# Design review: a minibinder against a ribosomal protein acetyltransferase

A loop phenylalanine, lodged against two helices of the binder, is the landmark of this site on the [ribosomal protein bS18]-alanine N-acetyltransferase from Thermodesulfobacteriota. The binder is a helical minibinder of 87 residues. Every structure and binding outcome here is predicted rather than measured.

Target sequence: MWLVTPAIEADLDRIIEIERECFSSPWSYHAFLQELKNDYSYLWVAKNPKSEIVGFICFWLIFDEAHILNIAVKKTFRGKGIGNLLVKKAIAFVQKKGAKWVRLEVRITNKRATSFYKKLGFKSIMVRPCYYFDTGEDALVMELEL

Starting binder: MEEEEIKEIAYRAFEREGEELLENSDDEELEELARIFEEIAEEFAKNFRNLPRVLKAFEDLAKINEKARRLVVEVLLEYHRRQHGGR

Computed backbone of the complex, before any changes:
């Protein structure tokens, strides 16, 4: 049902709409454009059967470590497994490329994200104090060993 | 301000992640790691768009010590975080 494909520059306006809907301090157009140009970065979109972009994921693969930097699903399409699909596709991809770990940060207060990643096998490995500039919140670093 | 702030990002990332690396590496590895890390920091300060040189330095660092790979990743993540914010 849902299709996951690499993003192209033409997708960025739609990606930014989703980003702005989901986050109070959104990445800029230029930030996403940089990710499209970086050789170690992957920006993928989830599309419905009408080819509408409903979500995206941005992750890096550097050597044997992958890092999920950003993930968002359009509000009206949440609860349909799209986030799970995006993460699982990214994990499968980096595992096939020889990654040994997948890491990410979440706000330590974000129980929904923490629970979601725990169900996928991620474990909490450390706390980064005062990681988020907007709130001063700590980040919980989570890791999946592949 | 921009160039000096970029150098601070690299040095701060080294302080956060480098202490364990320093304690667990021999002197020859430490000298080579320091040399390559300074090259990475300098390339970030001059021009982030010079990605091939940055990637080459990352490859050289990875040949020296597997734990040094995390330092490379940490520098890139910290730079990105300061430019665009964390998620």
């Amino acid at each position: 049902m849902w299709l996951v494909t690499p993003a192209i520059e033409a997708d960025l306006d739609r990606i930014i709409e989703i980003e702005r809907e989901c986050f109070s301090s959104p990445w800029s157009y230029h930030a996403f454009l940089q990710e499209l140009k970086n050789d170690y970065s992957y920006l993928w979109v989830a599309k419905n059967p009408k080819s509408e972009i409903v979500g995206f994921i941005c992750f890096w693969l550097i050597f044997d470590e992958a890092h999920i930097l950003n993930i968002a699903v359009k509000k009206t399409f949440r609860g349909k497994g799209i986030g799970n699909l995006l993460v699982k596709k990214a994990i499968a991809f980096v595992q096939k490329k020889g990654a040994k770990w997948v890491r990410l940060e979440v706000r330590i207060t974000n129980k929904r994200a923490t629970s979601f990643y725990k169900k996928l096998g991620f474990k909490s490995i450390m706390v980064r104090p005062c990681y988020y500039f907007d709130t001063g919140e700590d980040a919980l670093v989570m890791e999946l060993e592949l | 301000m921009e160039e000096e702030e970029i150098k601070e990002i690299a040095y701060r990332a080294f302080e956060r992640e480098g202490e364990e690396l320093l304690e667990n590496s021999d002197d020859e590895e430490l000298e080579e790691l320091a040399r390559i890390f300074e090259e990475i920091a300098e390339e970030f300060a001059k021009n982030f768009r010079n990605l091939p040189r940055v990637l080459k330095a990352f490859e050289d660092l990875a040949k020296i010590n597997e734990k040094a790979r995390r330092l490379v990743v940490e520098v890139l993540l910290e730079y990105h975080r300061r430019q665009h914010g964390g998620r």

That phenylalanine is target F63, which forms a hydrophobic surface with Y40, W60 and I62. Binder helices 3 and 4 cover this surface, and helix 4 runs on toward target W27. Binder E17 and E74 pair with target R128, while the terminal R87 reaches target E19. Each candidate is made from the running best, and its substitutions carry forward only if predicted binding improves.

## R49→E

In the R49→E variant, predicted recognition of the target is improved over the starting design. This binder loop position makes no steady target contact with either charge. Elsewhere, binder L55 gains contact with target I62 and F63, binder E74 gains a salt bridge to target R103, and binder V73 leaves target E65. The benefit appears indirect, and this candidate becomes the running best.

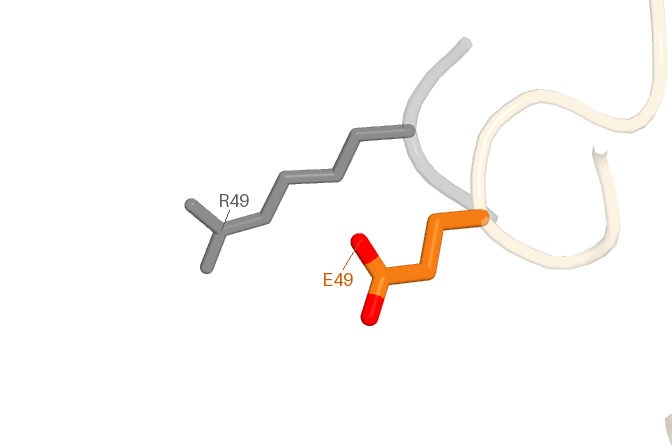
R49→E, with the old side chain gray and the new one orange; target residues, blue in close-ups, are too distant to appear. Each close-up shows one of several predicted models, with close polar atoms joined by dashes; a bond that most other predictions lack is treated as absent in the text.

## A41→I

A41→I may render the binder less potent at binding the target than the running best. Neither side chain engages the target from helix 2, yet binder E17 loses its salt bridge to target R128 and binder L51 leaves target Y40. The added bulk may disturb how the binder's helices fit together.

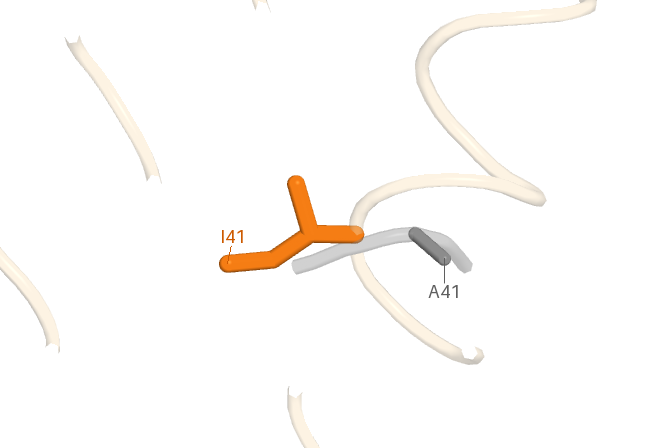
A41→I, with no target residue near enough to draw.

## R16→S + P52→Y + E59→R + R69→K

According to the structural model, this combination decreases binding to the target. Binder R59 now rests against target F63, but Y52 loses the proline's contact with target Y40. Binder K69 keeps target F63 while giving up the salt bridge to D64, and S16 remains marginal near target R128. The lost contacts plausibly outweigh the gain, though no substitution is isolated.

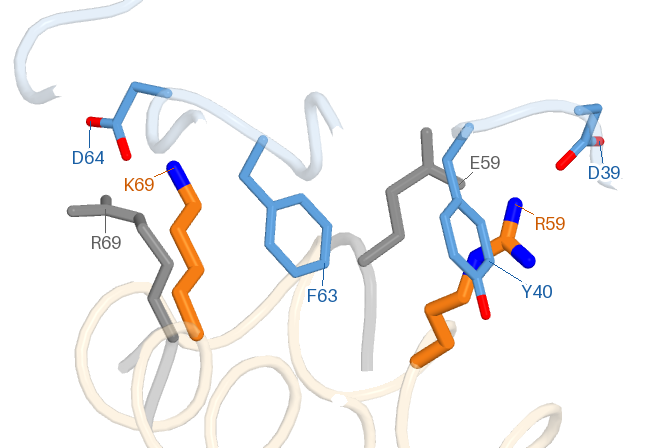
R69→K and E59→R with target D39, Y40, F63 and D64.

## E59→I + R69→N + V73→I + R87→Y

With these substitutions, binding is expected to decrease sharply relative to the running best. The binder cannot be placed reliably, so its new contacts are unknown. Previously, binder R69 and R87 formed salt bridges to target D64 and E19, V73 lay against target I62 and F63, and E59 grazed F63. Removing both positive charges is one possible cause.

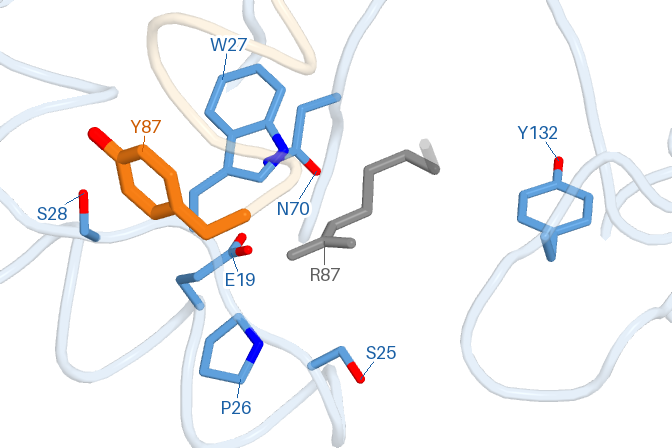
R87→Y, laid onto the earlier design's pose, with target E19, S25, W27, N70 and Y132.

## P52→T + V72→I

The binder bearing P52→T + V72→I is predicted to stick to the target worse than the running best. In helix 3, T52 trades the proline's contact with target Y40 for a hydrogen bond to D39. In helix 4, I72 meets target F63 as valine does. The salt bridges from binder E17 to target R128 and binder E74 to target R103 disappear, which may outweigh the new bond.

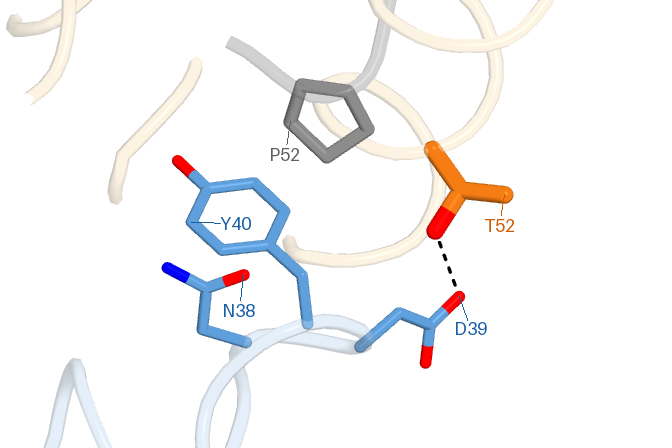
P52→T with target N38, D39 and Y40.

## E17→Y + P52→A + E59→M + E74→D

Should this set be adopted, the target is expected to be held far more weakly. In the running best, binder E17 and E74 both pair with target R103 and R128. Neutral Y17 makes no steady contact, and the shorter D74 scarcely reaches R128. Binder A52 also loses target Y40, while M59 settles against target F63. Leaving the arginines without these acidic partners is a likely contributor.

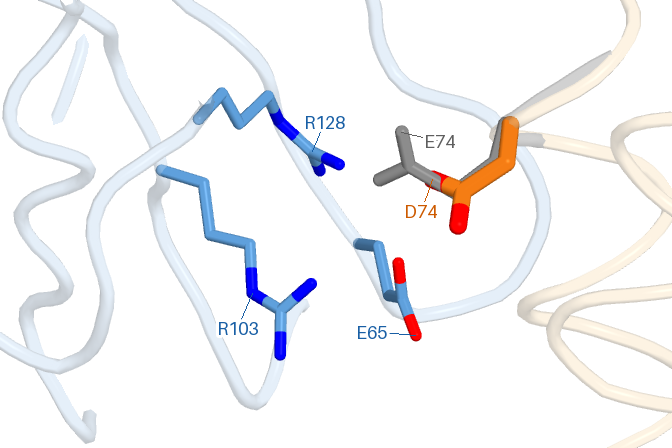
E74→D with target E65, R103 and R128.

## R81→K + R87→A

In this variant, predicted recognition of the target is far poorer than in the running best. No trustworthy arrangement of the complex emerges. Before the change, binder R81 lies against target Y131 and F133 and hydrogen-bonds to the Y131 backbone, while R87 engages target E19, F23, S25, W27, N70 and Y132. Lysine lacks arginine's flat guanidinium group and alanine lacks its reach, so either substitution could loosen this end of the binder.

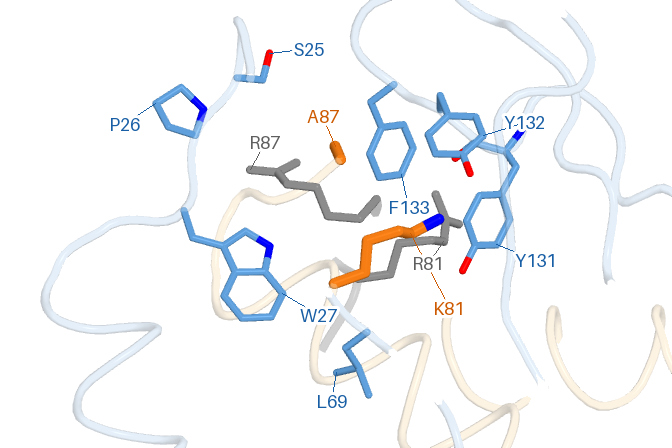
R87→A and R81→K, laid onto the earlier design's pose, with target S25, W27, Y131, Y132 and F133.

## V72→W

V72→W is predicted to make the binder less potent at binding the target. Valine sits against target F63, whereas tryptophan finds no steady partner. Binder L51 also loses target Y40, and L55 loses target I62 and F63. The indole is probably too large here and displaces helix 3 from the hydrophobic surface.

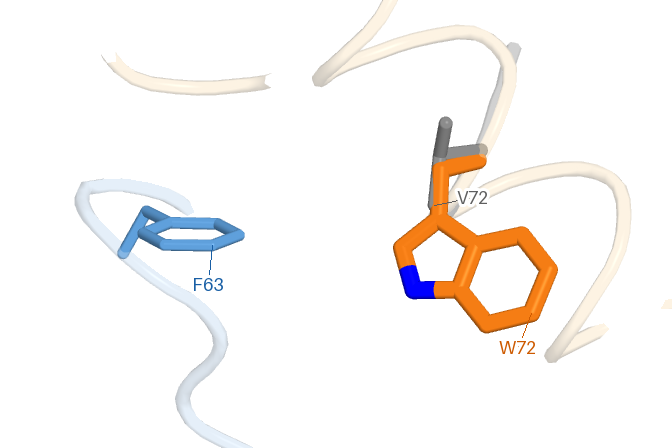
V72→W with target F63.

## E17→G + L77→K

According to the model, E17→G + L77→K greatly decreases binding. Binder L77 normally nestles among target W60, H67 and L69. Lysine loses L69 but adds a hydrogen bond to H67 and a salt bridge to target E105, which may not repay the cost of burying a charge. G17 also removes the salt bridges to target R103 and R128 and may destabilize helix 1, so the blame cannot be assigned.

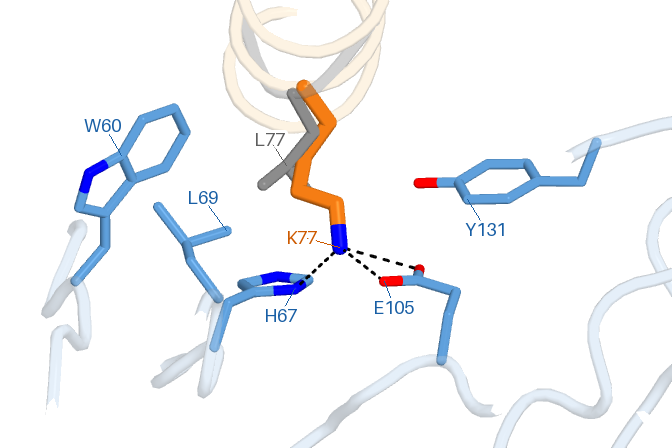
L77→K with target W60, H67, L69, E105 and Y131.

## H84→F

With H84→F, binding is expected to decrease relative to the running best. At the end of helix 4, histidine contacts target W27 and A31 and hydrogen-bonds to Q34. Phenylalanine touches these and target H30 but cannot form the bond, and binder E17, L51 and L55 each lose contact elsewhere. A polar ring seems to suit this position better than extra hydrophobic surface.

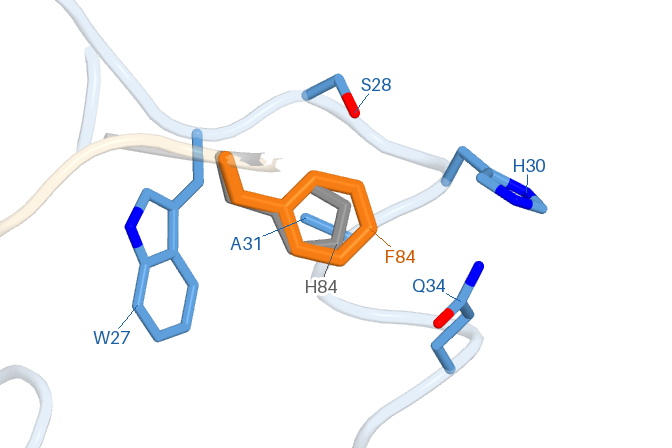
H84→F with target W27, H30, A31 and Q34.

## E17→A + E66→Q + H84→Y + R87→F

The binder bearing these substitutions is modelled to stick worse than the running best. Binder A17 loses target R103 and R128, although binder E20 picks up R103, and Q66 stays peripheral. Y84 lacks the histidine's hydrogen bond to target Q34, and F87 exchanges the arginine's polar network for contact with target L69. These polar losses may explain the decline. The running best still carries only R49→E.

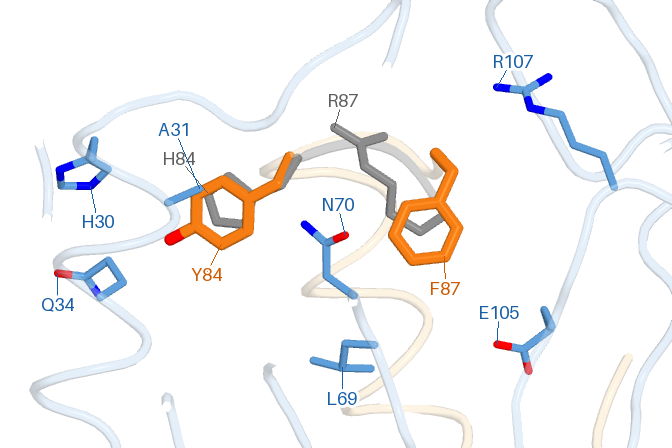
R87→F and H84→Y with target H30, A31, Q34, L69 and N70.

## L76→F + R87→Q

Should L76→F + R87→Q be adopted, the target is predicted to be held more tightly. Binder F76 keeps the leucine's contacts with target Y40 and W60 and extends to I62, a natural fit for a ring among aromatic neighbors. Q87 replaces the salt bridge to target E19 with a hydrogen bond, retaining F23, S25, W27 and N70 but losing Y132. Fuller packing with a largely preserved polar tail may explain the gain, though neither substitution is tested alone. Both carry forward.

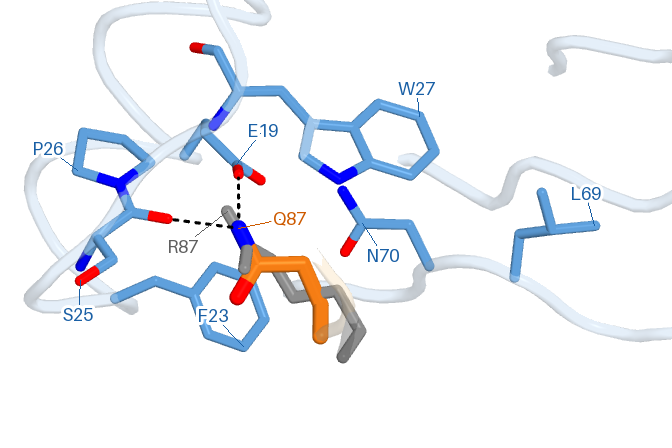
R87→Q with target E19, F23, S25, W27 and N70.

## L55→Y + F58→W + R70→K + V73→T

In this variant, computed recognition of the target is much poorer than in the new running best. Binder W58 gains contact with target I62 and F63, but Y55 loses both and keeps only Y40. K70 lacks the arginine's salt bridge to target E65, and polar T73 only brushes I62, where valine sits firmly. Binder V72 also leaves target F63. Together, the substitutions appear to spoil the fit over the hydrophobic surface.

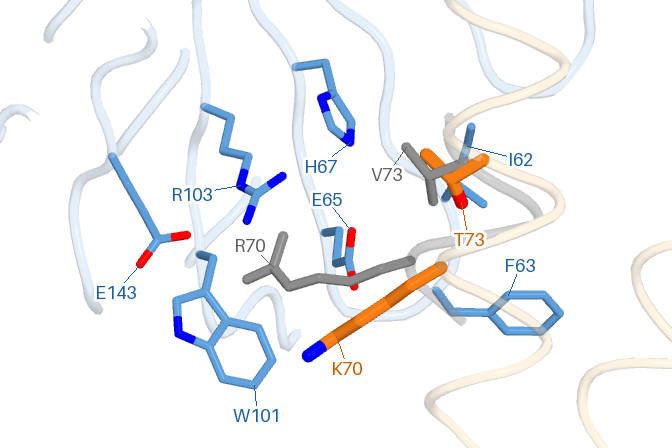
R70→K and V73→T with target I62, F63, E65 and R103.

## G18→L + P52→T + K63→E + V72→I

This set is predicted to render the binder more potent at binding the target. Binder T52 turns a glancing contact with target D39 into a hydrogen bond, and I72 keeps target F63. Binder positions 18 and 63 make no steady target contact before or after.

P52→T + V72→I fares worse in the earlier candidate, so the difference presumably lies in the accompanying substitutions or in the F76 and Q87 background. Replacing glycine with leucine could, for example, steady helix 1. All four substitutions join the running best.

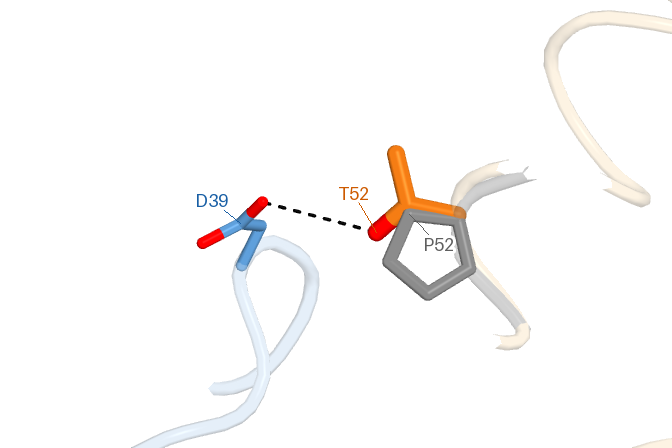
P52→T with target D39.

## A13→G + V73→I

According to the structural model, A13→G + V73→I strongly decreases binding. Binder I73 reaches beyond the valine's partner, target I62, to F63 and E65. Binder position 13 has no steady target contact in either form, but nearby E17 loses its salt bridge to target R128. Glycine may loosen helix 1, and isoleucine may crowd the interface.

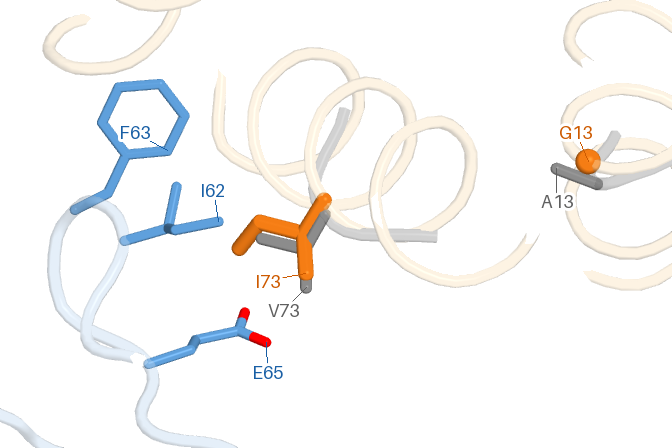
V73→I and A13→G with target I62, F63 and E65.

## L51→S + V73→I

With L51→S + V73→I, binding is expected to fall below that of the running best. Binder S51 stays against target Y40 and adds a hydrogen bond to it, while I73 again spreads onto target F63 and E65. These added contacts do not explain the decline. Crowding at position 73 or the loss of leucine's hydrophobic bulk could be responsible.

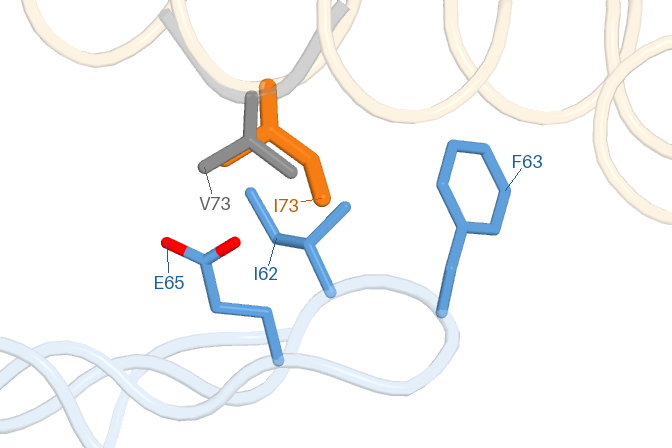
V73→I with target I62, F63 and E65.

## L77→Y + G85→Y

Should L77→Y + G85→Y be adopted, the modelled hold on the target becomes far weaker. Binder Y77 keeps target H67 but leaves W60, hydrogen-bonding to E105 and Y131. Y85 bonds to the backbone of target L69 in place of the glycine's backbone bond to W27. The binder shifts, separating E17 from target R128 and V73 from target I62. The original pose probably cannot accommodate one or both rings.

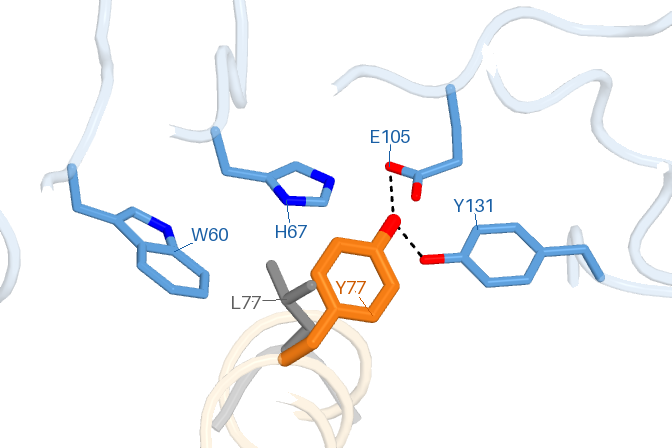
L77→Y with target W60, H67, E105 and Y131.

## G18→L + R49→E + P52→T + K63→E + V72→I + L76→F + R87→Q

These substitutions define the overall best design, which has a confidently modelled interface and is predicted to bind far better than the starting binder.

Final binder: MEEEEIKEIAYRAFERELEELLENSDDEELEELARIFEEIAEEFAKNFENLTRVLKAFEDLAEINEKARRLIVEVFLEYHRRQHGGQ

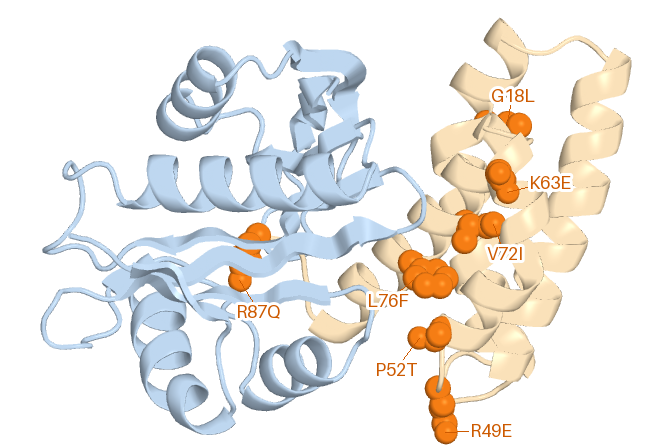
The final complex, with the target pale blue, the binder pale orange and side chains that differ from the start as orange spheres.

## What this target wants from a binder

The predictions favor a closely fitted hydrophobic face over target Y40, W60, I62 and F63. Binder L51 and L55 supply it from helix 3, and I72, V73, F76 and L77 from helix 4. An aromatic ring is accommodated at 76, but tryptophan at 72 is disfavored. Every candidate replacing V73 or L77 fares worse, although always alongside other substitutions.

Around that face, the predictions favor matched polar partners: binder glutamates at 17 and 74 for target R128, arginine at 69 for target D64, and threonine at 52 for target D39, the last only in a suitable background. Toward the tail, the best design keeps H80 and H84 bonded to target E35 and Q34, R81 against target Y131 and F133, and G85 beside target W27. Position 87 appears to need a long polar side chain, glutamine or arginine, that reaches target E19.

The predictions argue against stripping these polar partners, enlarging A41, or introducing glycine into helix 1, though the glycine evidence comes only from combinations. They also favor attention to positions outside the interface, as R49→E shows, and caution toward new contacts that come at the expense of the existing fit.